Substitutions in an antibody Fv modelled against a WSC domain

The target is the WSC domain of mouse sialate:O-sulfotransferase 2: KAKYIGCYLDDTQSRALRGVSFFDYKKMTVFRCQDNCAERGYLYAGLEFGAECYCGHKIQAANVSESDCDMECKGERGSVCGGINRLSVYRLQ

The starting binder is an antibody Fv: VH: QVQLVQSGAEVKKPGASVKVSCKAFGYSFTNGPIHWVRQAPGQGLEWVGWISLASGTTKYAQKFQGRVTMTRDTSISTAYMELSRLRSDDTAVYYCARKGHSELRKESEVWGQGTMVTVSS VL: DIQMTQSPSSVSASVGDRVTIACRASQDIYNVLNWYQQRPGKAPQLLIYAASNLVSGVPSRFSGSGSGTDFTLTINSLQPEDFATYYCQQRFSDPYTFGGGTKLEIK

Computed backbone of the complex, before any changes:
Amino acid sequence: KAKYIGCYLDDTQSRALRGVSFFDYKKMTVFRCQDNCAERGYLYAGLEFGAECYCGHKIQAANVSESDCDMECKGERGSVCGGINRLSVYRLQ
Amino acid sequence: QVQLVQSGAEVKKPGASVKVSCKAFGYSFTNGPIHWVRQAPGQGLEWVGWISLASGTTKYAQKFQGRVTMTRDTSISTAYMELSRLRSDDTAVYYCARKGHSELRKESEVWGQGTMVTVSS
Amino acid sequence: DIQMTQSPSSVSASVGDRVTIACRASQDIYNVLNWYQQRPGKAPQLLIYAASNLVSGVPSRFSGSGSGTDFTLTINSLQPEDFATYYCQQRFSDPYTFGGGTKLEIK
């Protein structure tokens, strides 16, 4: 059961979540990202740019305003999947 | 393409309230928050707060807590900012603004034209 | 609240000059800083986001740099249409505070 923990700064040169990643620019959803990260044993799942999923064991970036996590998921209208250089981060159990 | 159109100028007496509207035209009203920024004549820009158009969640600058209320009506794609117990130093142009959407990972912003609110006896 | 100190408050320059405007944050804001241009009687327009990224359509003579607490906006080869007031704004945490502005006047 995943818990939303916030919006985080991200950077291609210094990633907030530094495990595996996968992208789906047509069908990404919060659940798909969470499910994939959980299957691989990660503690955190983060969504970015509406379509990008990053997994990690710790969050290595600053928490920023929720107003920056403003992009819909490509696979699910009404759901938020981060923003430009911003991760919507969930803690997995 | 998103465009923000604000309501017209207002003249108010001290102690009154004003409610400024900001109507969005374009692709998606509920993508991203609306920010409100004011500018007193001859002065700089001052952030008032933001409202999430999807959830209605708000954040206000501390100096406006208790006097400002931001709302939205998603059925008509309109955000509102209401400021109560007006004082002469509330005289300003009030702007709404939001981030635009870019297919190339580039940010942009759209600003309303501004609404002059004058508070005088 | 994060204070944004902008300098100079005004500058007078000639067409073709290089102008630099500074902005300093009271705490680390990483690169989460915007620069705006405001022409008289108009709404502000975003020029640069994330300290150094130009918004589409902004002339390449504009550039931004810096991270952490110290930031600059540079206009190379100043043009007549560049006289305006320029503001920095931190977007790291609310309240999203602005610098005091720099009025650029063309000689």
């Amino acid at each position: 059961k995943a818990k939303y923990i916030g919006c985080y700064l991200d950077d291609t040169q210094s990633r907030a979540l530094r495990g595996v990643s996968f992208f789906d620019y047509k069908k990404m959803t919060v659940f798909r990202c969470q499910d994939n990260c959980a299957e691989r044993g990660y503690l955190y799942a983060g969504l970015e740019f509406g379509a990008e999923c990053y997994c990690g064991h710790k969050i290595q970036a600053a928490n920023v305003s929720e107003s920056d996590c403003d992009m819909e998921c490509k696979g699910e209208r009404g759901s938020v999947c981060g923003g430009i250089n911003r991760l919507s981060v969930y803690r997995l159990q | 393409q998103v465009q923000l159109v604000q309501s017209g100028a207002e003249v108010k007496k001290p102690g009154a309230s004003v409610k400024v509207s900001c109507k969005a035209f374009g692709y998606s009203f509920t993508n991203g928050p609306i920010h409100w920024v004011r500018q007193a004549p001859g002065q700089g820009l001052e952030w008032v707060g933001w409202i999430s158009l999807a959830s209605g969640t708000t954040k206000y600058a501390q100096k406006f807590q208790g006097r400002v209320t931001m709302t939205r009506d998603t059925s008509i794609s309109t955000a509102y900012m209401e400021l109560s117990r007006l004082r002469s130093d509330d005289t300003a142009v009030y702007y709404c603004a939001r981030k635009g959407h870019s297919e190339l990972r580039k940010e942009s912003e759209v600003w309303g034209q501004g609404t002059m609110v004058t508070v005088s006896s | 609240d994060i204070q944004m100190t902008q300098s100079p408050s005004s500058v007078s320059a000639s067409v073709g000059d290089r102008v630099t405007i500074a902005c300093r944050a009271s705490q680390d804001i990483y690169n989460v800083l915007n620069w705006y241009q405001q022409r008289p009687g108009k709404a502000p327009q975003l020029l640069i986001y994330a300290a150094s990224n130009l918004v589409s359509g902004v002339p390449s003579r504009f550039s931004g740099s810096g991270s952490g607490t110290d930031f600059t906006l540079t206009i190379n080869s100043l043009q007549p249409e560049d006289f305006a007031t320029y503001y920095c704004q931190q977007r790291f945490s609310d309240p999203y505070t602005f610098g005091g502005g720099t009025k650029l006047e063309i000689k």

Residues are numbered sequentially along each chain, not by an antibody scheme. The site includes a short helix, Glu66 to Asp68, its flanking loops, and a patch around Glu48, Phe49 and Glu52. Heavy-chain Pro33 and Trp50 lie against the helix, heavy-chain Arg105 reaches the patch, and the light chain meets target Leu9, Ala62, Val64, Ser65 and Ser67. All structures and binding effects described here are computed, and none has been measured.

1. The first mutant is heavy-chain P33F/K99R. In the starting design, Pro33 in CDR-H1 rests against target Ser67 and Asp70, while Lys99 in CDR-H3 only grazes target Asp68 and Asp70. The pair gives a large predicted gain and becomes the current lead. Phe33 extends the packing to target Glu66, Arg99 forms salt bridges with both aspartates, and heavy-chain His101 now engages target Asp70 and Met71. A broader ring and better charge pairing are both plausible causes, but this mutant cannot separate them.

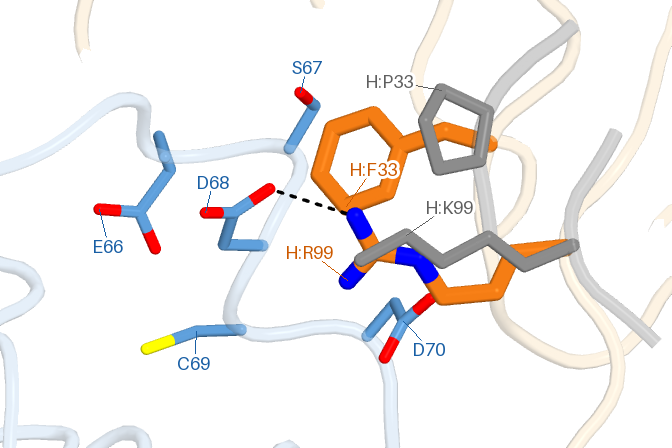
Heavy-chain P33F/K99R beside target Glu66 to Asp70, with old side chains in gray, new ones in orange and target residues in blue. Only one of the repeated predictions is pictured each time, with dashes for its possible hydrogen bonds; some don't hold up in repeat predictions, and the text doesn't count them.

2. Light-chain R91M replaces a CDR-L3 arginine in marginal contact with target Asp68. Predicted binding is greatly reduced, and Arg91 stays. Methionine is just as marginal, while heavy-chain His101 stops packing against target Asp70 and light-chain Phe92 loses a backbone hydrogen bond to target Ser65. The contacts do not readily explain so large a loss, although a positive charge near the acidic helix may matter.

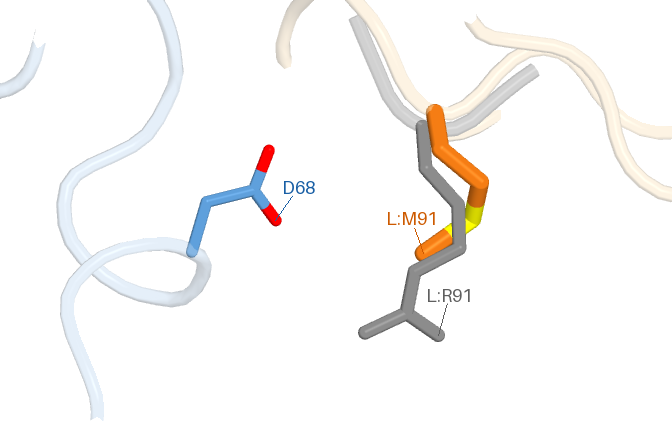
Light-chain R91M beside target Asp68.

3. Heavy-chain H35Q alters a CDR-H1 histidine that brushes target Ser67. The mutant ranks about level with the current lead and is not kept. Gln35 hydrogen-bonds to Ser67, but other contacts lapse, including both of those lost in mutant 2. Their loss alone is therefore unlikely to explain that earlier result.

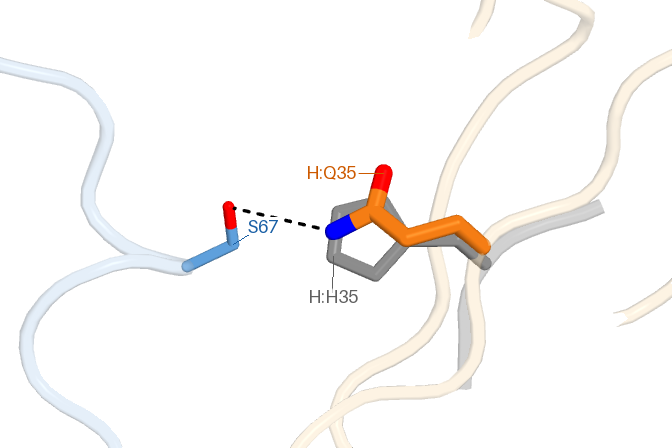
Heavy-chain H35Q beside target Ser67.

4. Heavy-chain F33N removes the ring that lies across target Glu66, Ser67 and Asp70. The substitution is predicted to be severely damaging, so Phe33 remains. Asn33 hydrogen-bonds to the Ser67 backbone but packs against that residue alone, and new hydrogen bonds from CDR-H1 to target Asp70 and Arg77 do not compensate. This position appears to need broad surface contact, which a small amide cannot supply.

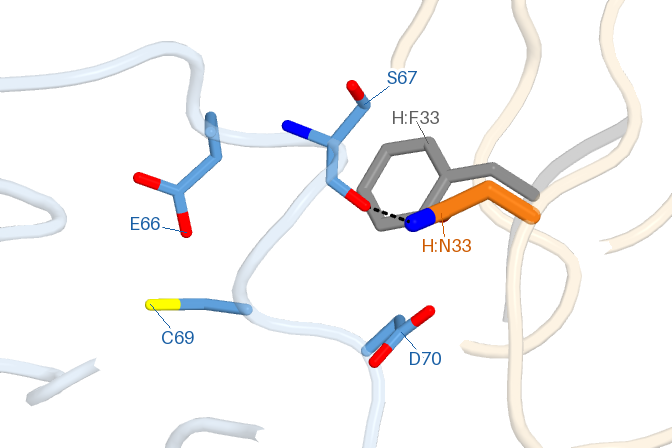
Heavy-chain F33N with target Glu66, Ser67, Cys69 and Asp70.

5. Heavy-chain E107M changes a CDR-H3 glutamate that scarcely reaches target Ile84. Predicted binding is essentially unchanged, and the current lead stands. Met107 makes the same glancing contact, which suggests that a hydrophobic side chain offers little unless it actually packs against its neighbour.

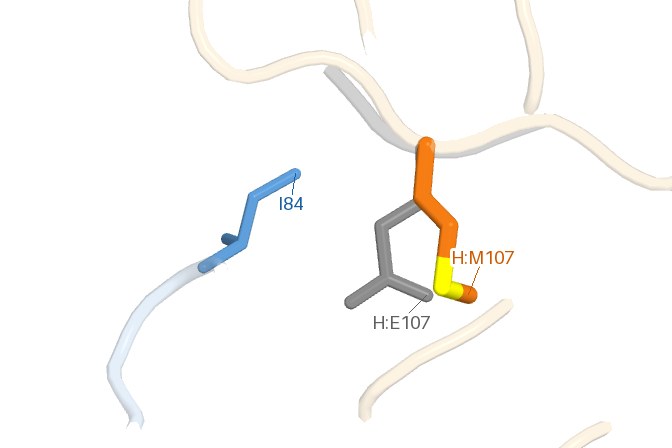
Heavy-chain E107M near target Ile84.

6. In heavy-chain R105L, leucine replaces a CDR-H3 arginine that leans on target Phe49 and forms a salt bridge with Glu52. This mutant underperforms in silico by a wide margin and is set aside. Leu105 keeps the Phe49 contact but cannot pair with the glutamate, and light-chain contacts with target Leu9 and Ser65 also lapse. A likely cost is placing a wholly nonpolar group beside the carboxylates of target Glu48 and Glu52.

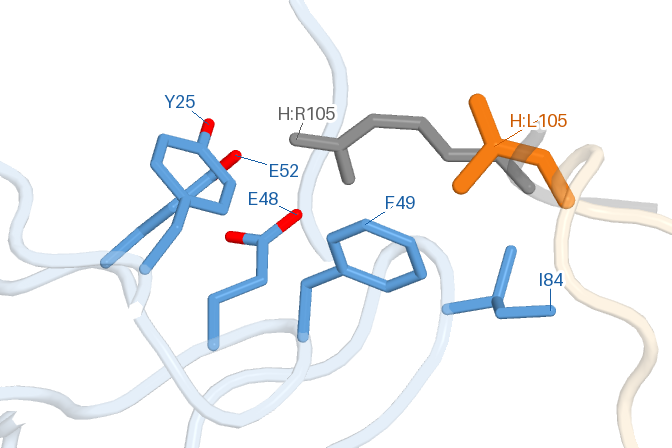
Heavy-chain R105L among target Tyr25, Glu48, Phe49, Glu52 and Ile84.

7. Heavy-chain T30E puts a charge where a CDR-H1 threonine skirts target Glu72, Arg77 and Gly78. It is predicted to be tolerated, without benefit, and is not carried forward. Glu30 forms a salt bridge with Arg77 but also sits close to Glu72, so attraction and repulsion may cancel.

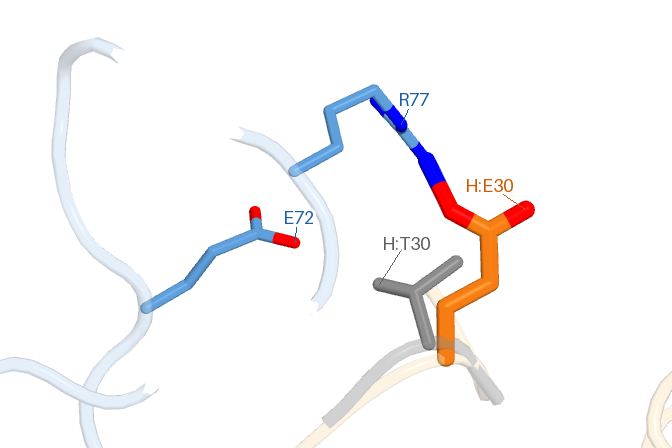
Heavy-chain T30E with target Glu72 and Arg77.

8. Light-chain Y96H exchanges a CDR-L3 tyrosine that packs against target Ser65 and hydrogen-bonds to Ser65, Ser67 and Asp68. The mutant ranks higher and becomes the current lead. His96 retains only the hydrogen bond to Ser65, and light-chain Val32 loses its packing against target Leu9, so the contacts do not account for the gain. One possibility is that a smaller side chain fits more easily beside the helix.

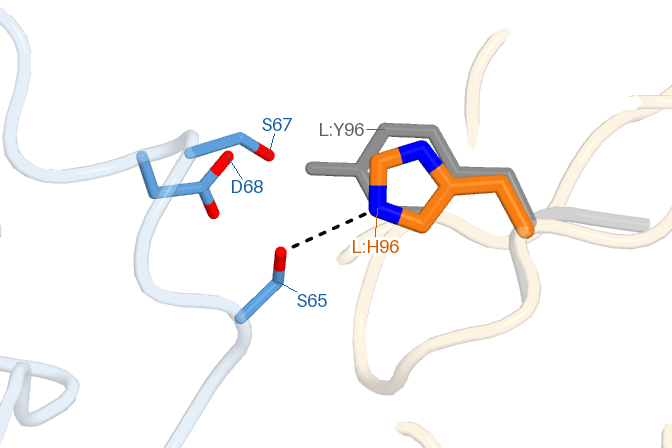
Light-chain Y96H with target Ser65, Ser67 and Asp68.

9. Heavy-chain N31V replaces a CDR-H1 asparagine that touches and hydrogen-bonds to target Glu72. Predicted binding is slightly improved, and the substitution joins the current lead. Val31 gives up the hydrogen bond but nestles among target Asp70, Met71, Glu72, Gly78, Ser79 and Val80. Packing against both stretches of loop probably just outweighs the lost polar contact.

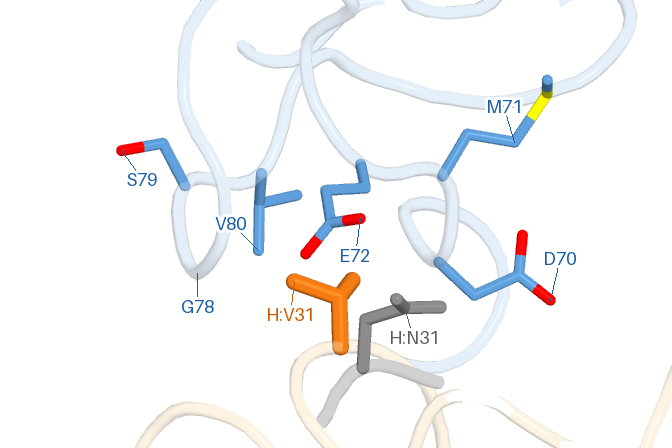
Heavy-chain N31V with target Asp70 to Glu72 and Gly78 to Val80.

10. The mutant V31L/D94E changes heavy-chain Val31, seated between those loop stretches, and light-chain Asp94 in CDR-L3, which hydrogen-bonds to target Ser65. The ranking hardly moves, and neither substitution is kept. Leu31 no longer packs against target Asp70 or Val80, while Glu94 preserves the bond to Ser65. Each longer side chain conserves the original chemistry, which may be why the pair is tolerated.

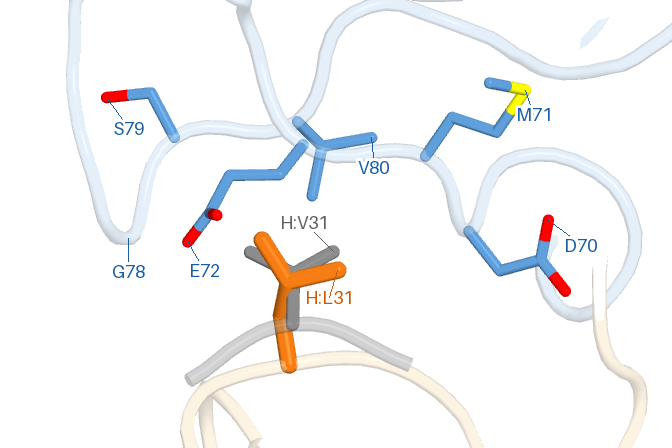
Heavy-chain V31L with target Asp70 to Glu72 and Gly78 to Val80.

11. The mutant R99K/H96L alters heavy-chain Arg99, which pairs with target Asp68 and Asp70, and light-chain His96, which hydrogen-bonds to target Ser65. There is no clear predicted gain or loss, so the current lead is retained. Lys99 makes both salt bridges in this setting, Leu96 only skims target Ser65 and Ser67, and light-chain Arg91 gains a salt bridge to Asp68. Either cation seems able to serve at heavy-chain position 99, although opposing effects could be hidden within the pair.

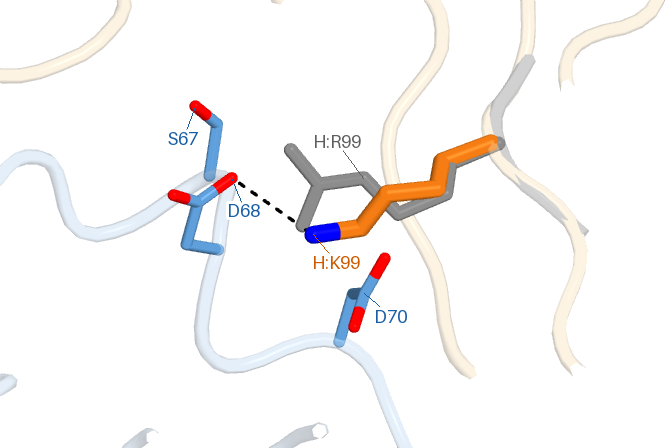
Heavy-chain R99K with target Ser67, Asp68 and Asp70.

12. Heavy-chain H101N/K106F lies within CDR-H3. His101 hydrogen-bonds to target Asp70 and packs against Asp70, Met71 and Ile84, whereas Lys106 only just reaches Ile84. The mutant performs about as well as the current lead in silico and is not adopted. Asn101 has no persistent contact and Phe106 remains peripheral, but heavy-chain Arg99, Arg105 and Glu107 add contacts with target Asp70, Glu48 and Ile84, respectively. The rest of the loop may be compensating.

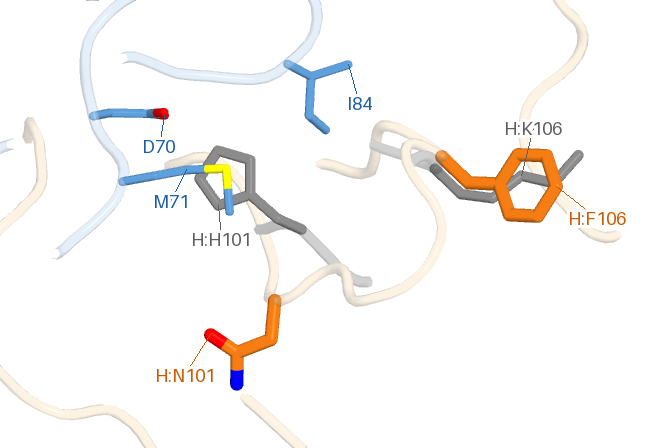
Heavy-chain H101N/K106F with target Asp70, Met71 and Ile84.

13. Heavy-chain R105N substitutes a neutral amide for the arginine that contacts target Phe49 and Glu52. It ranks slightly lower, and Arg105 stays. Like leucine in mutant 6, Asn105 keeps the Phe49 contact and loses the salt bridge. The milder penalty suggests that polarity matters here as well as charge, though the two mutants are built on different leads.

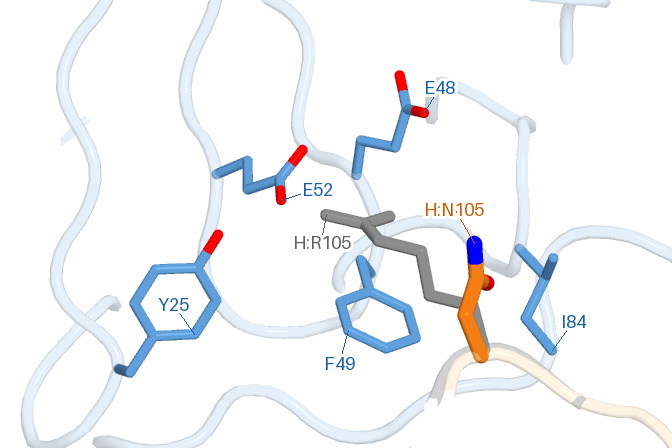
Heavy-chain R105N among target Tyr25, Glu48, Phe49, Glu52 and Ile84.

14. Heavy-chain F33H changes the ring that covers target Glu66, Ser67 and Asp70. Predicted binding is about the same, and the current lead keeps Phe33. His33 hydrogen-bonds to the Ser67 backbone, as asparagine does in mutant 4, but packs against Asp70 as well as Ser67. The comparison points to an aromatic ring spanning these two target residues as the useful feature.

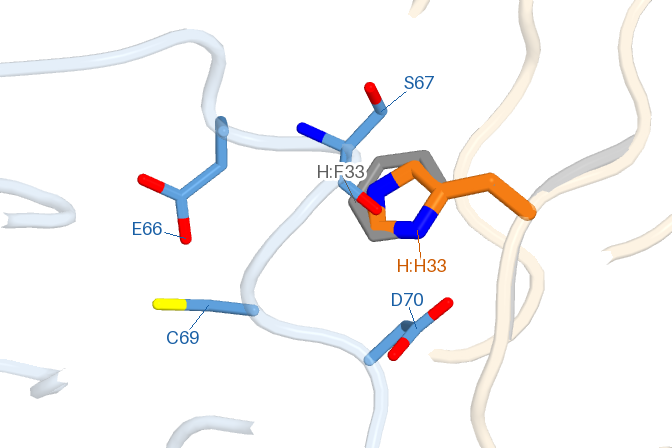
Heavy-chain F33H with target Glu66, Ser67, Cys69 and Asp70.

15. Light-chain F92L replaces a CDR-L3 phenylalanine that rests on target Ala62 and Val64 and shares a backbone hydrogen bond with Ser65. The substitution is predicted to be neutral and is not retained. Leu92 keeps the backbone bond and the Val64 contact, trading target Ala62 for Leu9. A bulky hydrophobic side chain appears sufficient here, aromatic or not.

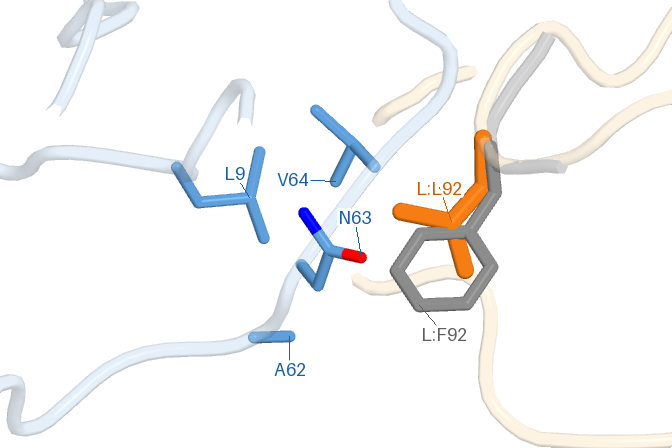
Light-chain F92L with target Leu9, Ala62, Asn63 and Val64.

The best design overall is mutant 9, which carries heavy-chain N31V/P33F/K99R and light-chain Y96H. It ranks far higher than the starting design, and its interface is predicted with confidence.

Its sequence is: VH: QVQLVQSGAEVKKPGASVKVSCKAFGYSFTVGFIHWVRQAPGQGLEWVGWISLASGTTKYAQKFQGRVTMTRDTSISTAYMELSRLRSDDTAVYYCARRGHSELRKESEVWGQGTMVTVSS VL: DIQMTQSPSSVSASVGDRVTIACRASQDIYNVLNWYQQRPGKAPQLLIYAASNLVSGVPSRFSGSGSGTDFTLTINSLQPEDFATYYCQQRFSDPHTFGGGTKLEIK

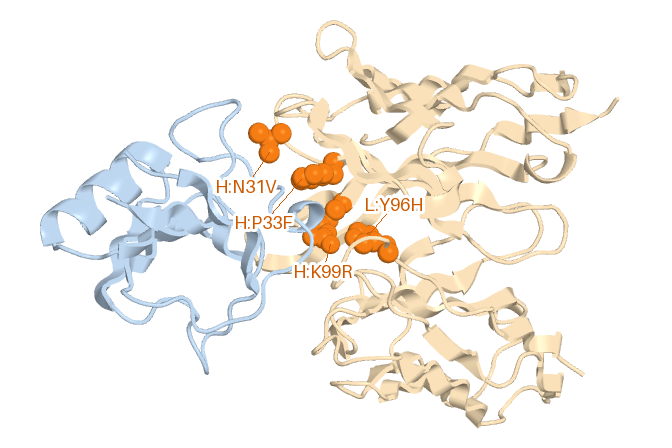
The final complex, with the target in pale blue, the binder in pale orange and side chains that differ from the start as orange spheres.

Against this target, the predictions favor close packing around the short helix and positive charge facing its acidic residues. On the heavy chain, that means a ring such as phenylalanine or histidine at position 33 and a cation at 99 for target Asp68 and Asp70. Arginine is preferred at heavy-chain position 105, against target Phe49 and Glu52, and valine at 31 adds a slight predicted gain. On the light chain, the predictions favor arginine at 91, a bulky hydrophobic residue at 92, and histidine over tyrosine at 96. Heavy-chain positions 30, 35, 101, 106 and 107 tolerate the substitutions tried, and an extra hydrogen bond or salt bridge does not by itself improve predicted binding. The changes to avoid are a small amide at heavy-chain position 33 and a nonpolar replacement for either heavy-chain Arg105 or light-chain Arg91.